Redesigning a minibinder against glycine cleavage system H protein

The target is glycine cleavage system H protein: MYPENFRYTKDHEWVKIEGDTASVGITDFAQSQLGDVVFVELPEIGEELKSHQTLGVVESVKAVSDIYSPISGEVTEVNEGLNDVPEILNQDPHSKGWIIKLKIKDKSELDELMSASEYEKYLEGLKDEE

The starting binder is: DEEARREVFRRMSPVRKIIRKYKRRWRREYGYDSSVDRIFRELRMAAREFFYRFYRRYGLEALDRLLRELKRRYG

Predicted complex (target, then binder):
Amino acid sequence: MYPENFRYTKDHEWVKIEGDTASVGITDFAQSQLGDVVFVELPEIGEELKSHQTLGVVESVKAVSDIYSPISGEVTEVNEGLNDVPEILNQDPHSKGWIIKLKIKDKSELDELMSASEYEKYLEGLKDEE
Amino acid sequence: DEEARREVFRRMSPVRKIIRKYKRRWRREYGYDSSVDRIFRELRMAAREFFYRFYRRYGLEALDRLLRELKRRYG
């Protein structure tokens, strides 16, 4: 299920806010659509990201997808464990599967992201189009 | 075969490092451009298909030799 304290994007990224820091990952829906993840390209610590800028890449057996930053900020941490065990993204996308941490540059950008209930409704709309 | 593809794609780290190197060089010199990201995504897709077919034709030892050579030349 989608944590109520997270915010979500239409591109299936999640954001968890802890003070001036945000954690970013991909949603359970995203990992289910990708299938078995074989590689994650992580950004460098210190990299400055703008909202909707590509922060990295996820490759599965089925697909290659860009990961977009939900908000602007400076990368302060990357999940190095994904270099050895990319399957974490399939197994625990909303917790152990965090990808980066950012120092938030502009908190007002959070207002443009979806709540968990809005995201769930967005996903229901995608099923109708399938 | 999905298992064979998974095995090949897990070994493609040298190719991914080359792609990342040139993508980052471009971004450093010219700034971020999402159309460049799309081009590199297509390159990853094409490379995955090529290396899968190469593996199926020539086997794992040949694949490993090719990937080591690419790393040495372009890595």

All structures and all effects on binding described here come from computation, and none has been measured.

Round 1 makes R6->M and R16->K in the binder's first helix, and the modelled interaction gets much weaker. Methionine keeps R6's contact with the target's V61 and adds V38, but cannot replace its salt bridge to D36. K16 still lies against the target's F39 and E59, yet no longer pairs with the E59 carboxylate. Losing both ion pairs probably outweighs the added nonpolar contact, though neither edit is tested alone.

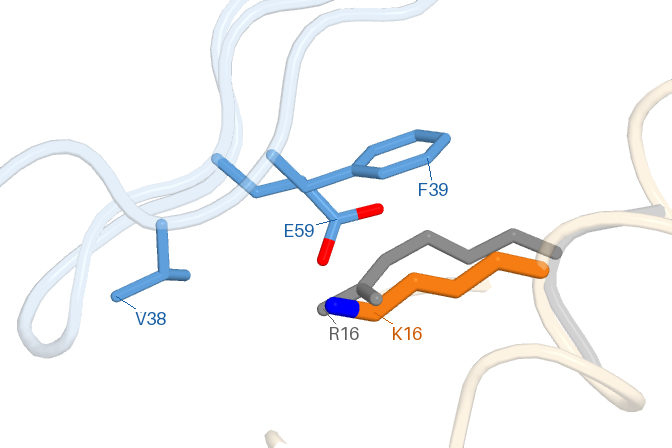
R16->K near the target's V38, F39 and E59, with the old side chain gray, the new one orange and target residues blue. Throughout, dashed lines are the polar contacts of just the one model drawn; only those that persist from model to model count as bonds in the text.

Round 2 returns to the starting design with R27->M in helix 1 and R48->I in helix 2, and is predicted to bind far worse. R27 ordinarily pairs with the target's E47, while R48 pairs with E59, hydrogen-bonds to the backbone of S60 and V61, and rests on V64. Nonpolar replacements cannot supply those polar bonds. The variant has no reliable modelled placement, so its new contacts are unknown.

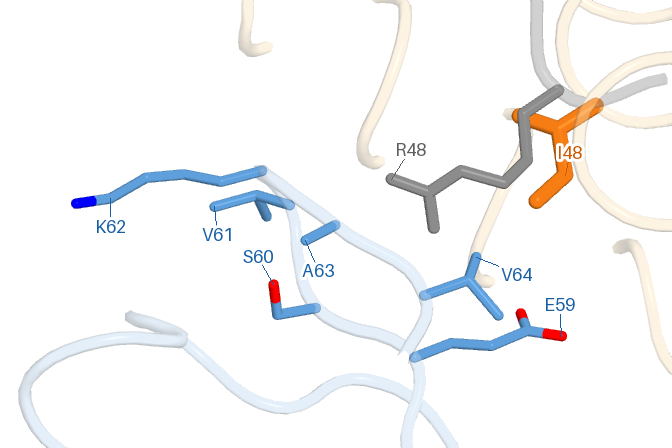
R48->I beside the target's E59, S60, V61 and V64.

Round 3 combines R16->H with R48->Q and ranks far worse than the starting design. Both positions trade a salt bridge to the target's E59 for a hydrogen bond. H16 stays against the target's F39, but the shorter Q48 gives up S60, V61 and V64, and the binder's R44 slips off the target's V57. The reduced reach and missing charge at position 48 are plausible causes.

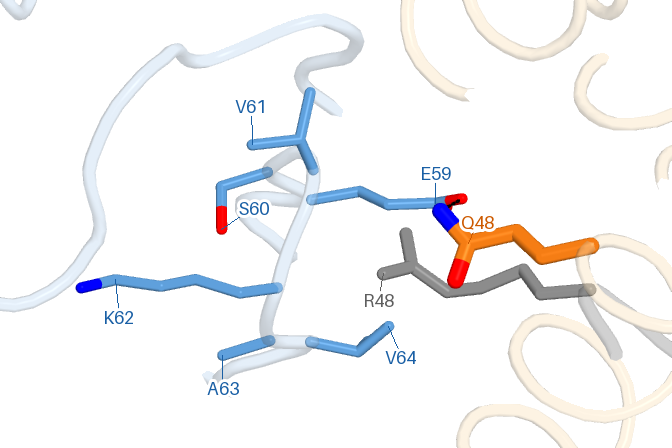
R48->Q with the target segment from E59 to V64.

With R6->K and R16->Y in round 4, predicted affinity decreases. K6 touches only the target's V61, leaving D36 to pair with the binder's R10. Tyrosine covers the target's F39 and E59 without a salt bridge. The binder also gains a contact from K17 to F39 and loses one from R41 to V64. These rearrangements apparently fail to repay what the two arginines provide.

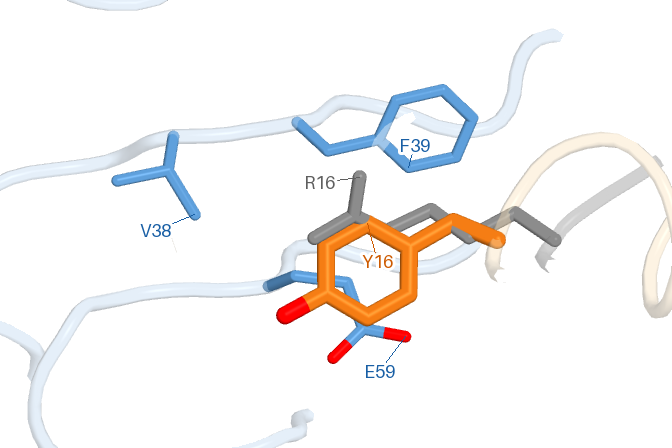
R16->Y beside the target's V38, F39 and E59.

Round 5 places R41->F and R44->Q in helix 2, and the result is inferior by the score. Phenylalanine spreads over the target's V64, S65 and D66 at the cost of the D66 salt bridge. R44 bridges the target's E41 and E59 while lying on V57 and V64, whereas glutamine offers just a hydrogen bond to E59. That seems the heavier loss, although helix 1 contacts shift as well. The starting design remains the running best.

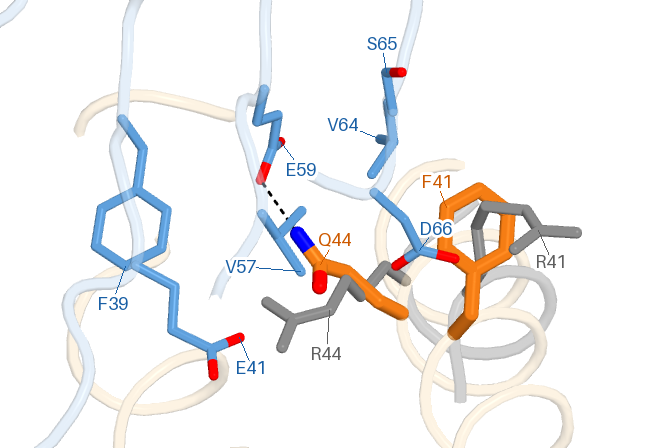
R44->Q and R41->F among target residues including E41, V57, E59, V64 and D66.

Round 6 makes R20->K in helix 1 and R41->I in helix 2, and the modelled interaction gets stronger. Like the arginine before it, K20 leans on the target's E41 and hydrogen-bonds to the backbone of L42. The visible change is at I41, which drops the salt bridge to the target's D66 and settles along V64, S65 and D66. A branched nonpolar side chain may suit this strand, though credit cannot be divided. Both edits are carried forward.

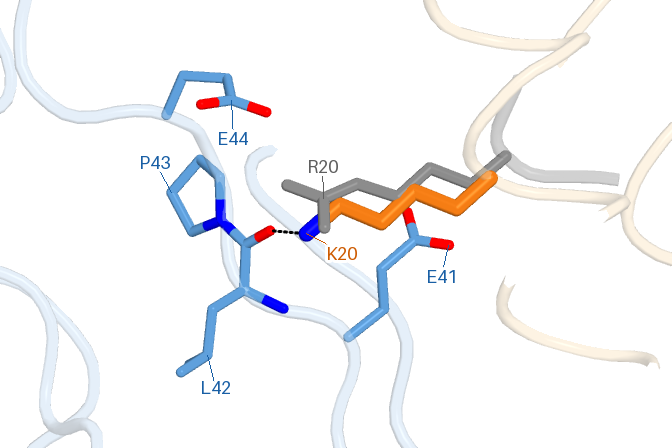
R20->K next to the target's E41, L42, P43 and E44.

In round 7, the neighbouring helix 2 edits A47->K and R48->Q rank far worse than the new running best. K47 forms a salt bridge to the target's E59, where alanine has no lasting contact. Q48 retains only the hydrogen bond to the target's S60 backbone. Supplying the charge from next door does not rescue the design, which suggests that R48's wider grip on the backbone and V64 matters too.

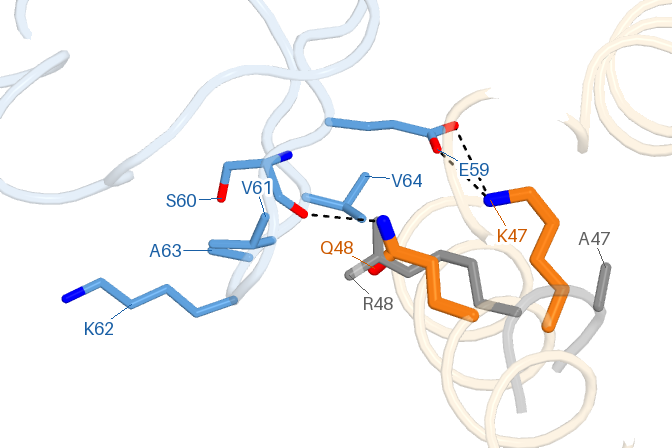
A47->K and R48->Q facing target residues E59 through V64.

Round 8 brings together E2->L, R6->H and R48->K, and the design is predicted to bind worse. Near the start of helix 1, L2 keeps the contact with the target's V61, and H6 replaces the D36 salt bridge with a hydrogen bond. K48 imitates arginine closely and even adds a bond to the target's A63 backbone, but the binder's R44 loses its pairing with E59. Either missing ion pair could explain the decline.

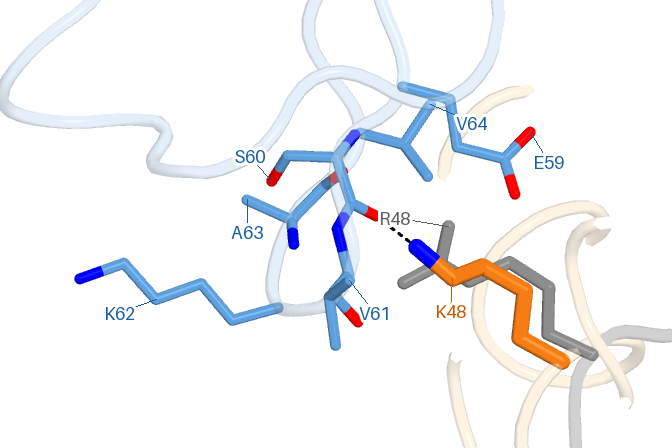
R48->K near the target's E59, S60, V61, A63 and V64.

Round 9 makes Y32->N in the loop after helix 1 and D37->R in helix 2; predicted affinity decreases sharply. Y32 lies on the target's Q53 and hydrogen-bonds to both the backbone and side chain of T54, which D37 also bonds. N32 holds nothing steadily, and R37 merely grazes the target's T54, D66 and Y68. Removing an acid from beside D66 looks attractive electrostatically, but the bonds around T54 appear to be worth more.

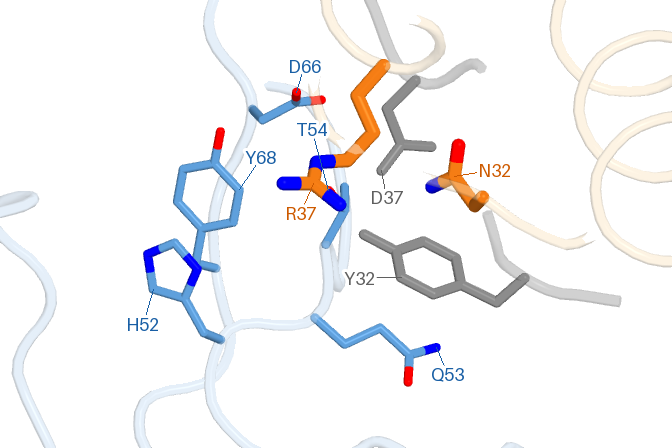
D37->R and Y32->N with the target's Q53, T54, D66 and Y68.

Round 10, with Y32->F and R48->E, is far inferior by the score. No dependable bound arrangement emerges, so any explanation rests on the old contacts. Phenylalanine lacks the hydroxyl that tyrosine can offer the target's T54. Glutamate would bring a negative charge toward the target's E59 and cannot donate arginine's hydrogen bonds to the nearby backbone.

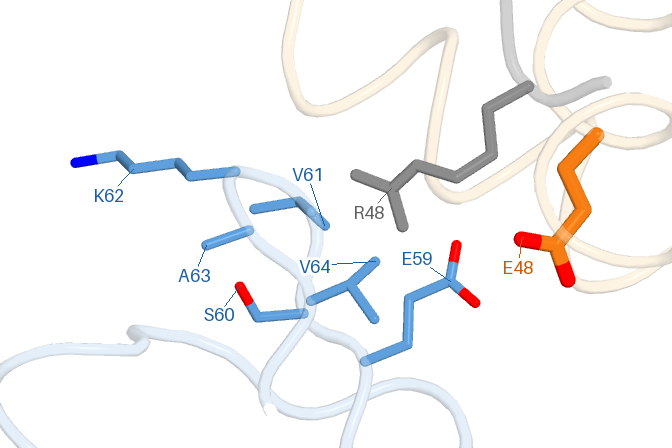
R48->E alongside target residues E59 through V64.

Under K20->F, Y32->N and I41->V in round 11, the modelled interaction gets much weaker. F20 stays on the target's E41 but loses the hydrogen bond to L42. N32 bonds to the target's Q53 and lets go of T54, while the smaller V41 reaches only V64, leaving S65 and D66. Each edit surrenders something, and their shares of the loss are unknown.

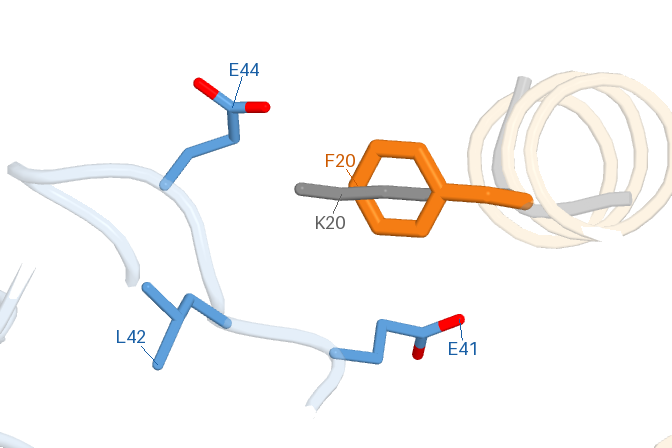
K20->F beside the target's E41, L42 and E44.

Round 12 pairs R16->H with K71->A in helix 3, and predicted affinity increases. Histidine sits against the target's F39 and hydrogen-bonds to E59 in place of the salt bridge. Position 71 has no stable target contact before or after, so H16 is the likelier contributor. A compact polar ring may suffice because the binder's R44 and R48 already pair with E59. This also points toward R48->Q as the liability in round 3. H16 and A71 join the running best.

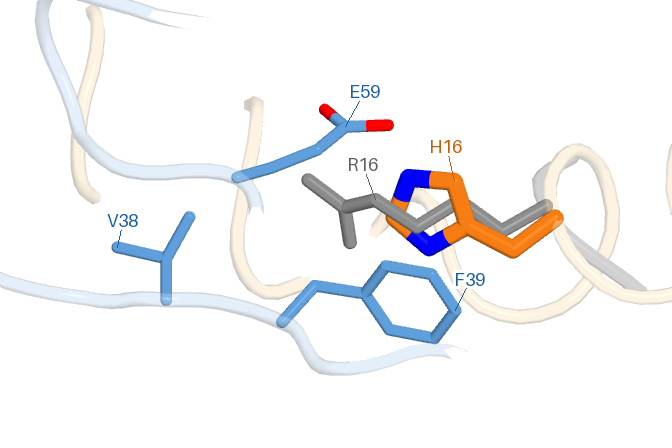
R16->H near the target's V38, F39 and E59.

Round 13 makes S13->D in helix 1 with S34->R and M45->K in helix 2, and ranks better. R34 reaches the target's Y68, which the short serine does not. K45 preserves methionine's contact with the target's V64, and position 13 still has no steady partner. The binder's I41 additionally meets the target's V57. Broader packing and more positive charge near an acidic surface may both help. All three edits are kept.

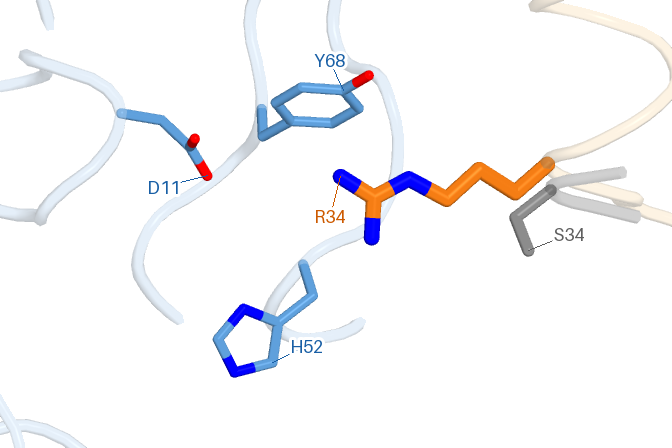
S34->R with the target's D11, H52 and Y68.

Round 14 introduces V36->I and A47->K in helix 2 and L60->F in helix 3, and is predicted to bind worse. K47 again gains a salt bridge to the target's E59, while the other two positions make no lasting target contact in either form. The contacts do not explain this result.

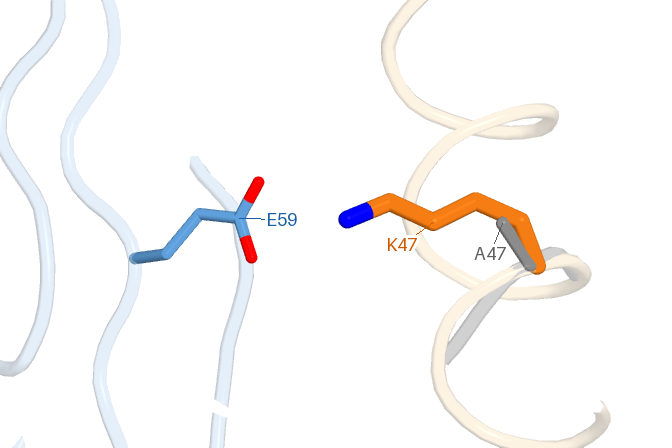
A47->K and the target's E59.

Round 15 applies E2->N, H16->F and K23->H, all in helix 1, and ranks far worse. The complex cannot be modelled with confidence. Asparagine removes a negative charge near the target's D36, but phenylalanine cannot make H16's hydrogen bond to E59, and a shorter, mostly neutral histidine is unlikely to sustain K23's salt bridge to the target's E41. Those expected losses may dominate.

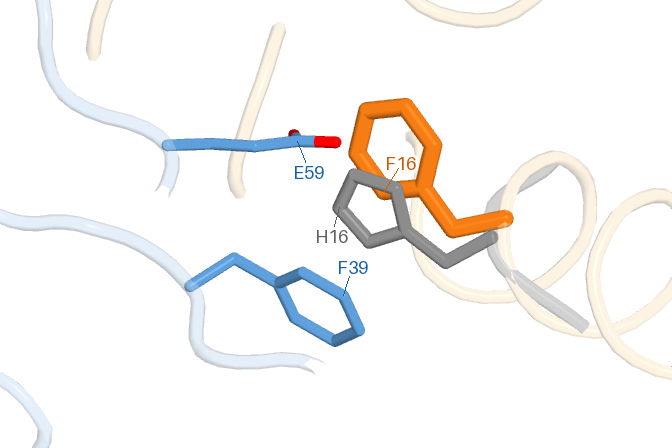
H16->F beside the target's F39 and E59.

In round 16, R34->K and R48->L bring a large decrease in predicted affinity. K34 keeps the contact with the target's Y68. L48 simply rests against the target's E59, with none of arginine's polar bonds or its V64 contact. Helix 1 also shifts: E2 and R6 leave the target's V61, and F9 replaces R10 on V38. The leucine is the more likely cause.

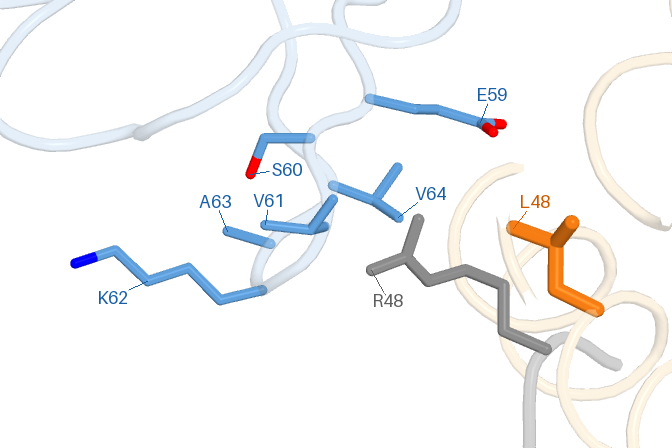
R48->L facing the target's E59, S60, V61 and V64.

The best design overall comes from round 13. It carries S13->D, R16->H, R20->K, S34->R, R41->I, M45->K and K71->A, and is predicted to bind far better than the starting design, with a confidently modelled interface.

Its sequence is: DEEARREVFRRMDPVHKIIKKYKRRWRREYGYDRSVDRIFIELRKAAREFFYRFYRRYGLEALDRLLRELARRYG

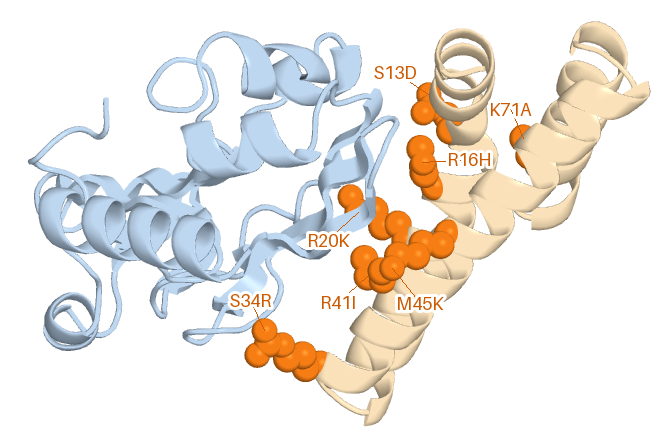
The whole final complex, with the target pale blue, the binder pale orange and side chains that differ from the start as orange spheres.

The predictions favor a binder that meets this target's acidic residues with long, positively charged side chains. At the centre, the binder's R48 ties the target's E59 to the backbone of S60 and V61, and R44 spans the target's E41 and E59. Every design that replaces R48 ranks worse, although always with other edits present. Along helix 1, the binder's R6, K20, K23, R24 and R27 engage the target's D36, E41, E44 and E47.

Elsewhere, the favored side chains offer fit and hydrogen bonding. Binder position 16 takes a polar ring that lies on the target's F39 and bonds to E59, and position 41 takes isoleucine against V57 and the strand from V64 to D66. The binder's Y32 and D37 hold the target's T54, while a long side chain at 34 reaches Y68.

The predictions argue against nonpolar, acidic or shorter neutral residues at binder position 48, against giving up the salt bridges of R6 and R44, and against stripping the hydrogen bonds to the target's T54. An extra ion pair is no guarantee of improvement, since both designs with K47 gain one to E59 and still rank worse.